User: The target is myosin light chain 1 from Saccharomycetales.

Target sequence: MSATRANKDIFTLFDKKGQGAIAKDSLGDYLRAIGYNPTNQLVQDIINADSSLRDASSLTLDQITGLIEVNEKELDATTKAKTEDFVKAFQVFDKESTGKVSVGDLRYMLTGLGEKLTDAEVDELLKGVEVDSNGEIDYKKFIEDVLRQ

Starting binder: SPSGMSEEEKQKKARELVKKAAKDESLSNEQRYSRLKQILKDYLGDDDGEEIANGFLIFIRLLR

Predicted starting complex, target first:
Amino acid sequence: MSATRANKDIFTLFDKKGQGAIAKDSLGDYLRAIGYNPTNQLVQDIINADSSLRDASSLTLDQITGLIEVNEKELDATTKAKTEDFVKAFQVFDKESTGKVSVGDLRYMLTGLGEKLTDAEVDELLKGVEVDSNGEIDYKKFIEDVLRQ
Amino acid sequence: SPSGMSEEEKQKKARELVKKAAKDESLSNEQRYSRLKQILKDYLGDDDGEEIANGFLIFIRLLR
Repeated sequence: MSATRANKDIFTLFDKKGQGAIAKDSLGDYLRAIGYNPTNQLVQDIINADSSLRDASSLTLDQITGLIEVNEKELDATTKAKTEDFVKAFQVFDKESTGKVSVGDLRYMLTGLGEKLTDAEVDELLKGVEVDSNGEIDYKKFIEDVLRQ
Repeated sequence: SPSGMSEEEKQKKARELVKKAAKDESLSNEQRYSRLKQILKDYLGDDDGEEIANGFLIFIRLLR
């Protein structure tokens, strides 16, 4: 199976030296970046089931494509992302554990990571989001809305 | 360095540094993600920091 264009673009982000391979310790991060939500245990189980992966220090895109094919059922089962999967990340910005995050902090988060949104894209996103009188949003509701569509 | 900080001080410092790194236009997207991941690992623990950084990356992808 050939890797998708998006999967290759993401692989390039992980392949810091342009060597056609990423660190084996980055496999979990990579799988999550392309849309799977494996536990660390599932990632280790995948690695340990295949001696070529077990013995490797780095993995090529072809090797990763192959392990996804072999483990398709278990990896596909992880694609049902749940609100709880993202709460810990938002909690970094919820210093008093109120369940809320300021719009300013949300903007830093969305404009600063990965294939980040532009400020204009964040402005558009926020038009549909309920912001309270303190300039904060309920991030569990926000996550739920994102996961619904 | 997080040595000698309470857990609350560590979280506060992690927030400050993550926001600073997110705004740093001199970094490539890869450099910025690596910096954010390392800050979170340094201040919140290797496993938790890695999980949190991955959550940010995945969530942003869902928005696109």

Model: None of these binders has been made or tested, so all structures and binding effects are predictions.

User: What happens if the binder takes D to E at position 48, I to L at position 60 and L to A at position 63?

Model: This mutant is predicted to bind more weakly than the starting binder, which remains the current lead. In helix 3, L63 rests against the target's L110, L117, L125 and V146, a hydrophobic patch that alanine hardly reaches. Binder positions 48 and 51 also lose their salt bridges to target K88, while L60 keeps isoleucine's contacts. Either the lost packing or the lost charge pairing could be responsible.

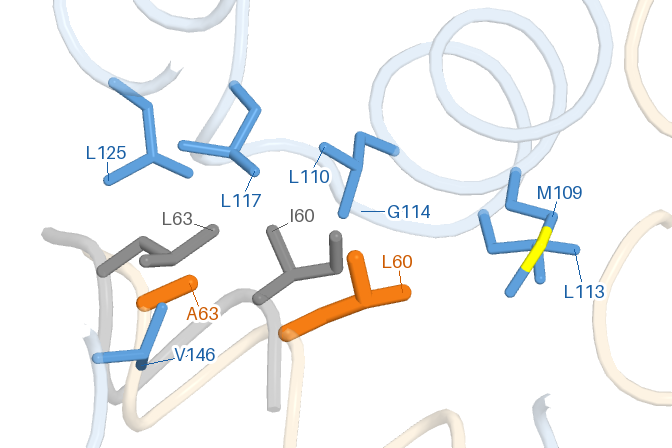
I to L at position 60 and L to A at position 63 near target L110, L113 and L117, with old side chains gray, new ones orange and target residues blue. The close-ups each come from a single predicted structure, whose polar contacts are dashed; the discussion ignores those that don't recur across predictions.

User: What about E to Q at position 30, E to D at position 50 and F to W at position 59?

Model: These swaps are expected to reduce affinity greatly, leaving no reliable bound structure. The binder's E30 has no steady partner and E50 lies near the like-charged target D29, but F59 nestles among the target's F86, F90, F142, I143 and V146. Tryptophan may be too bulky there, though its effect isn't isolated.

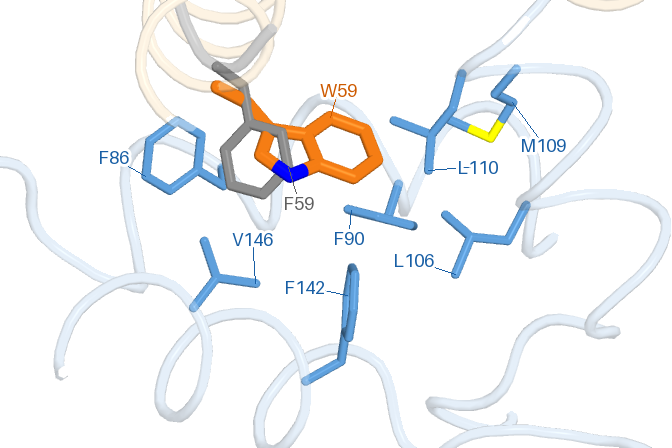
F to W at position 59, with target F86, F90 and F142.

User: And L to A at position 62?

Model: The modelled interaction gets much weaker. L62, in helix 3, lies against target F86, and with alanine the binder cannot be placed with confidence. Covering that aromatic ring seems to take a larger nonpolar side chain.

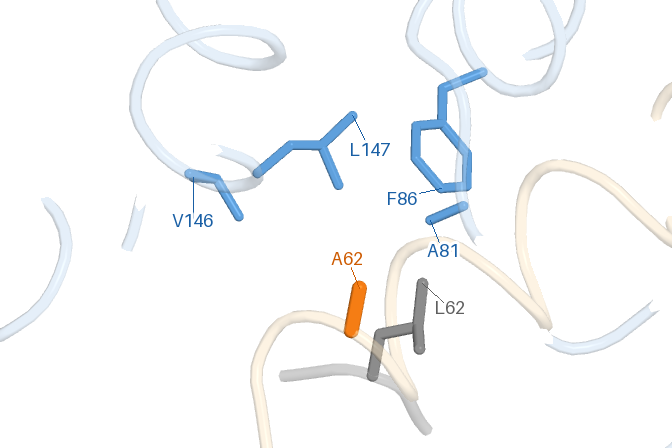
L to A at position 62, with target F86, V146 and L147.

User: How about R to A at position 15, F to L at position 59 and R to V at position 64?

Model: Together they are predicted to impair binding. In helix 1, A15 still touches target V92 and F93 but lacks arginine's hydrogen bond to the V92 backbone. L59 falls short of target F142 and I143, and the terminal V64 gives up a salt bridge to target E121. Each loss may contribute.

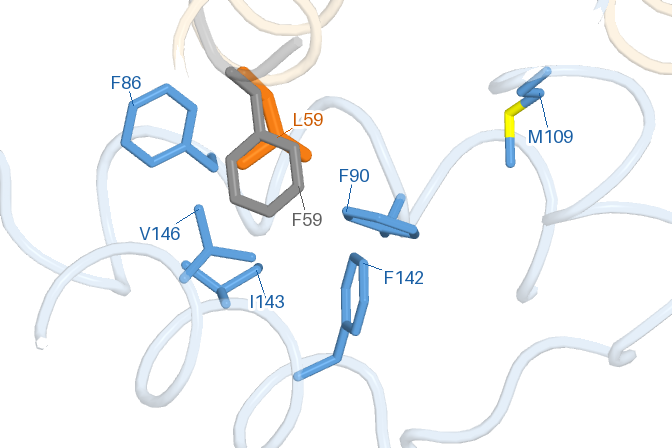
F to L at position 59, with target F86, F90, F142 and I143.

User: What does E to I at position 51 do?

Model: It is predicted to weaken binding sharply, with no dependable complex emerging. E51, in helix 3, leans on target K88 and forms a salt bridge with it. Isoleucine cannot pair with that charge and probably suits this polar spot poorly.

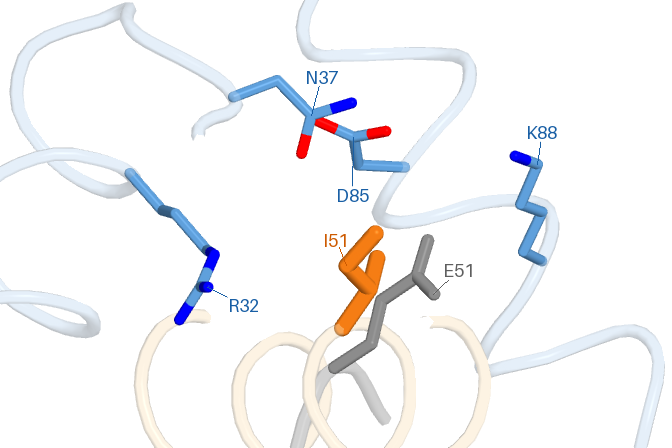
E to I at position 51, with target D85 and K88.

User: And E to R at position 51?

Model: This swap is expected to reduce affinity, though less than isoleucine does. The binder shifts, R51 sits near the like-charged target K88, and the binder's D48 loses its bridge to that lysine. Arginine does reach target N37 and pair with target D85, which may partly compensate.

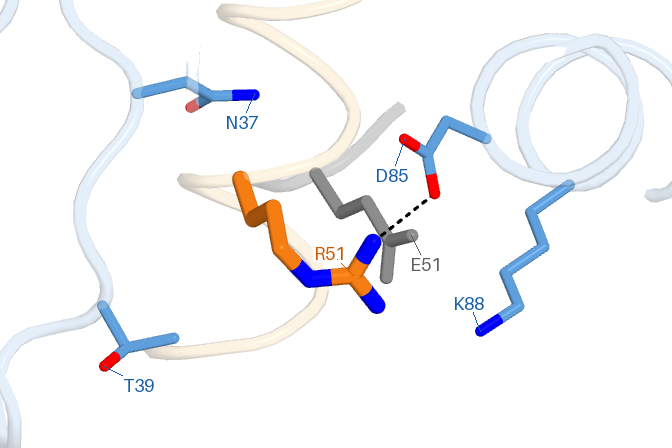
E to R at position 51, with target N37, D85 and K88 and the old binder overlaid on the new pose.

User: What about R to V at position 61?

Model: The mutant is predicted to bind far more weakly, without a trustworthy placement. R61 only grazes target A33 and G35, so its contacts don't explain this. Valine's poor fit to helices might unsettle helix 3.

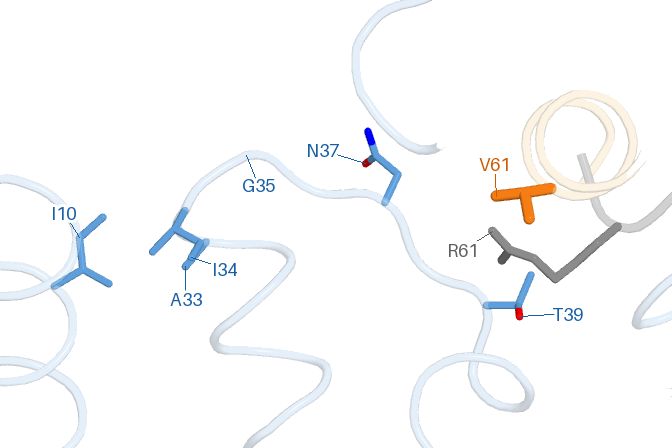
R to V at position 61, with target A33 and G35.

User: How do I to V at position 58, F to R at position 59 and L to M at position 63 fare?

Model: They are predicted to impair binding severely, and no convincing complex forms. The binder's I58 and F59 normally meet target F86, while L63 fills the leucine-rich patch. Putting a charge into F59's hydrophobic pocket is the likeliest problem, but the other swaps may add to it.

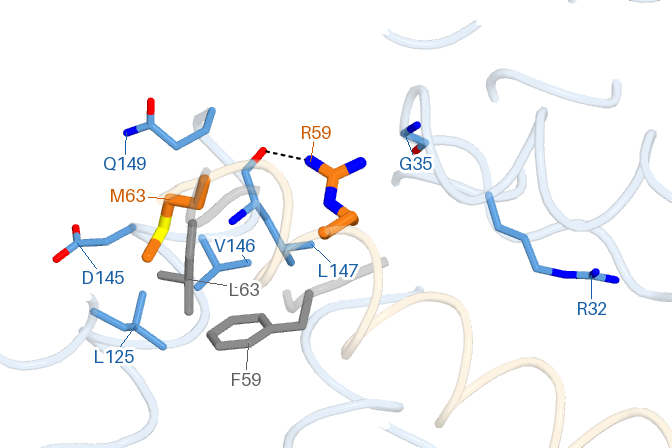
F to R at position 59 and L to M at position 63, with target L125, V146 and L147.

User: And L to I at position 57, I to L at position 60 and L to P at position 63?

Model: The modelled interaction becomes far weaker, and the binder's placement is uncertain. Its L57 merely brushes target G114, whereas I60 and L63 sit against target leucines, including L110. Proline lacks the backbone hydrogen a helix needs and may distort the end of helix 3, although it isn't tried alone.

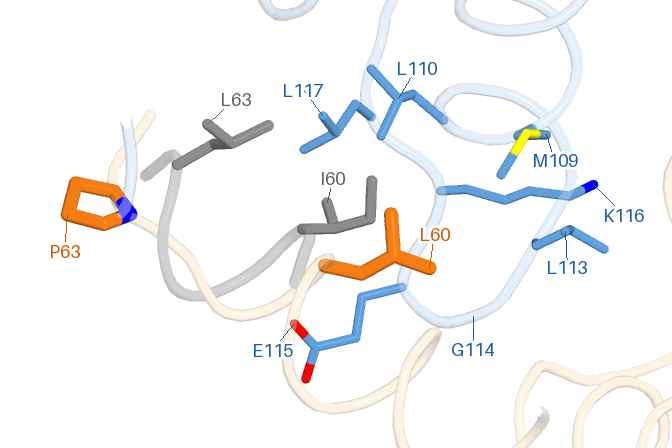
I to L at position 60 and L to P at position 63, with target L110, L113 and L117.

User: What comes of K to L at position 19?

Model: This swap is predicted to strengthen binding, and the mutant replaces the starting binder as the current lead. In helix 1, K19 touches target F93 and Y108 and forms a salt bridge with target D105. Leucine gives up the bridge and settles against the target's F93, D105 and M109. Nonpolar packing appears to be worth more here than the charge pair.

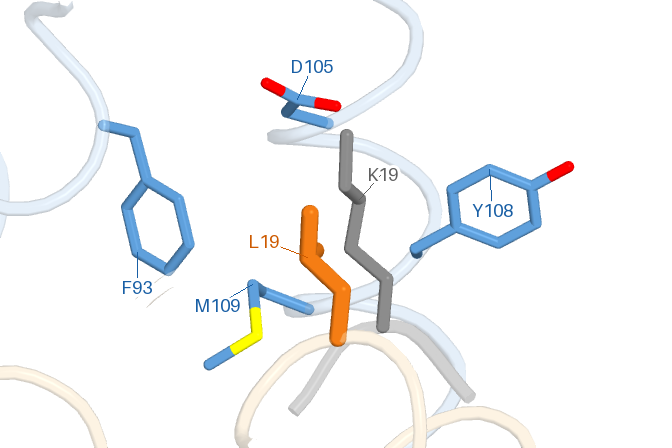
K to L at position 19, with target F93, D105, Y108 and M109.

User: With L19 in place, what about S to E at position 34?

Model: Predicted affinity stays about the same, so the swap isn't kept. Neither side chain at this helix 2 position makes lasting contact with the target.

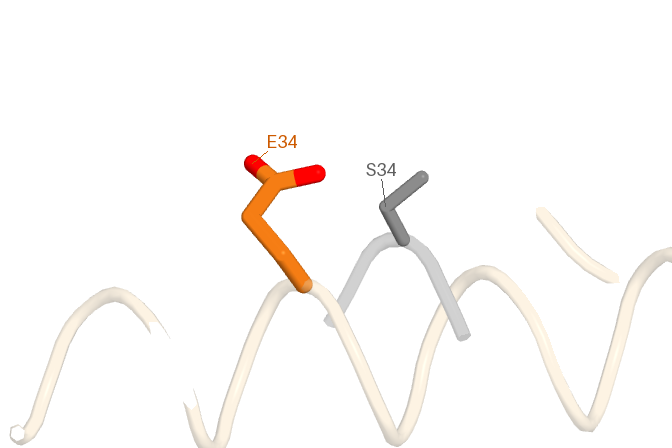
S to E at position 34, with no target residue close enough to draw.

User: And R to K at position 32?

Model: The modelled interaction is essentially unchanged, and the current lead keeps arginine. From helix 2, either residue donates a hydrogen bond to the backbone of target G112 while lying near the like-charged target K116. Lysine touches target L113 instead of packing against G112, apparently an even trade.

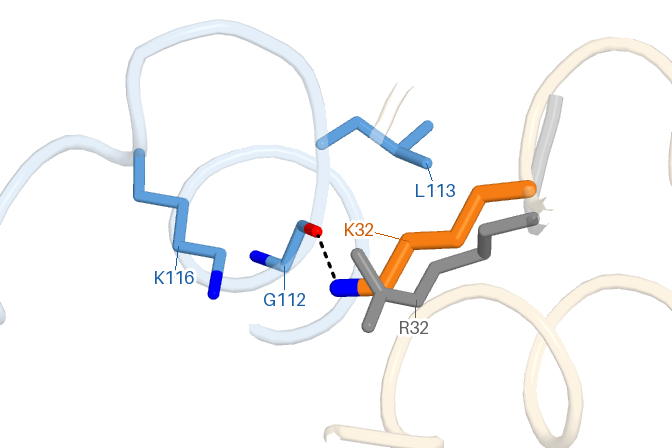
R to K at position 32, with target G112, L113 and K116.

User: What about Y to E at position 33, G to A at position 55 and F to L at position 56?

Model: This mutant is expected to enhance affinity and becomes the current lead. In helix 3, A55 rests on target F86, which glycine scarcely reaches, and alanine also favors a helix. L56 keeps target A89 and F93 but lets go of M109 and L113, while E33 loses tyrosine's faint touch on target L113. Elsewhere, the binder's R61 gains a salt bridge to target E115. A snugger helix 3 is a plausible explanation, but no single swap can take the credit.

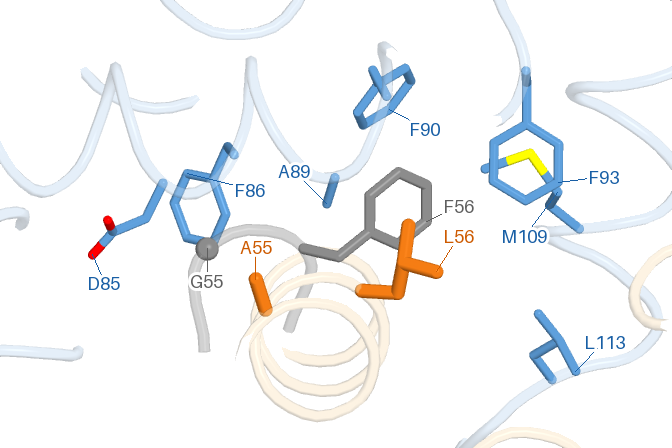
G to A at position 55 and F to L at position 56, with target F86, A89 and F93.

User: From there, what does R to Y at position 32 do?

Model: It is predicted to weaken binding, so arginine stays. Tyrosine lies against target G112 without the backbone hydrogen bond that arginine and lysine both make, suggesting that this bond matters. The bridge from binder R61 to target E115 also disappears.

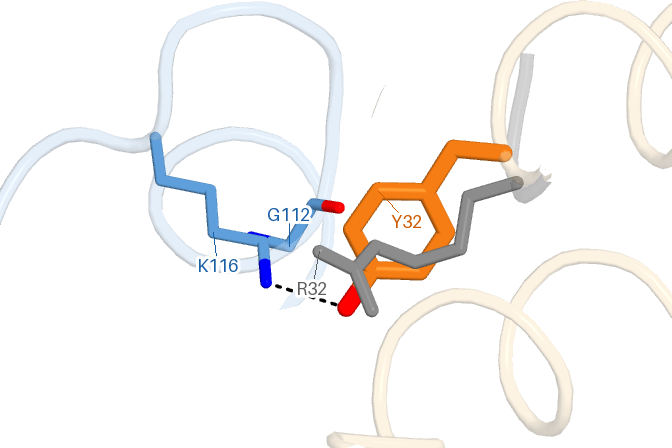
R to Y at position 32, with target G112 and K116 and the old binder overlaid on the new pose.

User: How about L to Y at position 44?

Model: Binding is expected to be much the same, and the current lead stands. Tyrosine reaches from helix 2 to target V92, which leucine only skims. However, the binder's R15 loses its hydrogen bond to V92 and I52 loses its packing there, so gains and losses may cancel.

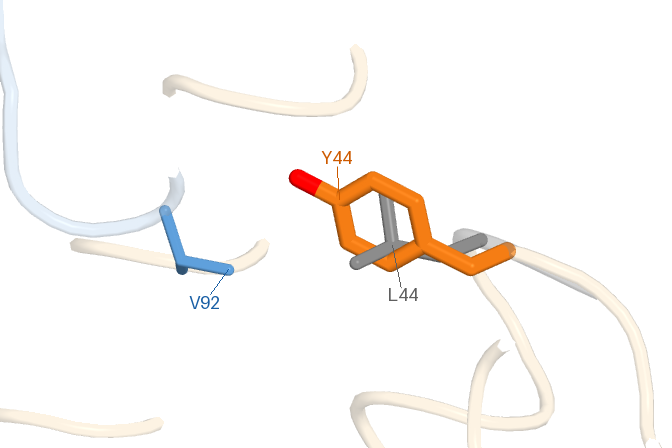
L to Y at position 44, with target V92 and the old binder overlaid on the new pose.

User: And A to Y at position 22?

Model: This mutant is predicted to bind much more weakly and isn't kept. In helix 1, A22 fits against target G112 and L113, while tyrosine spreads over the target's F93, Y108, M109 and L113. The broader contact doesn't explain the result, though the ring may crowd a tight space.

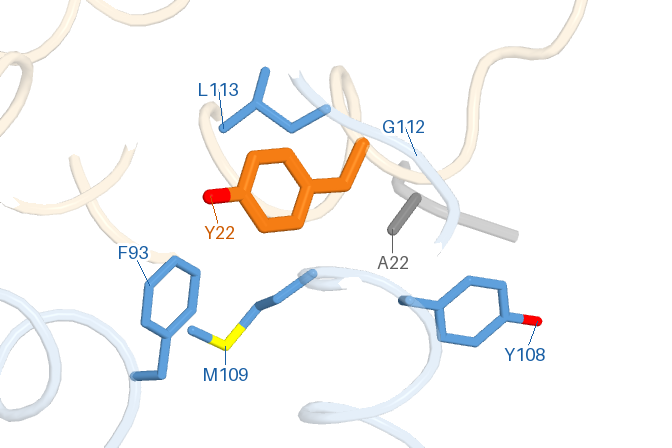
A to Y at position 22, with target F93, Y108, M109 and L113.

User: Which design comes out best overall?

Model: The best carries K to L at position 19, Y to E at position 33, G to A at position 55 and F to L at position 56. It is predicted to bind far more tightly than the starting binder, with a confidently modelled interface.

Final binder: SPSGMSEEEKQKKARELVLKAAKDESLSNEQRESRLKQILKDYLGDDDGEEIANALLIFIRLLR

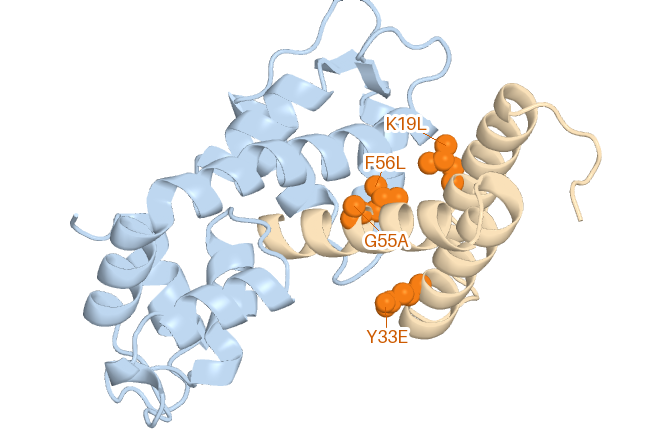
The whole final complex, with the target pale blue, the binder pale orange and side chains that differ from the start as orange spheres.

User: What does this target want from a binder?

Model: The predictions favor a hydrophobic face on helix 3. That means phenylalanine at 59 for the pocket lined by target F86, F90 and F142, leucine at 62 against target F86, and leucine at 63 for the patch around target L110 and L117. The binder's I52, A55, L56, I58 and I60 complete this face, though most of these positions change only in combination and I52 is never varied. On helix 1, the predictions prefer leucine at 19, beside target F93, and a small residue at 22.

Around that core they favor polar partners: acidic residues at 48 and 51 for target K88, arginines at 61 and 64 for target E115 and E121, arginine at 15 for the backbone of target V92, and arginine or lysine at 32 for that of target G112. They disfavor tyrosine at 22 or 32, isoleucine or arginine at 51, valine at 61 and alanine at 62. Judging from combined swaps, they also argue against replacing F59 or L63.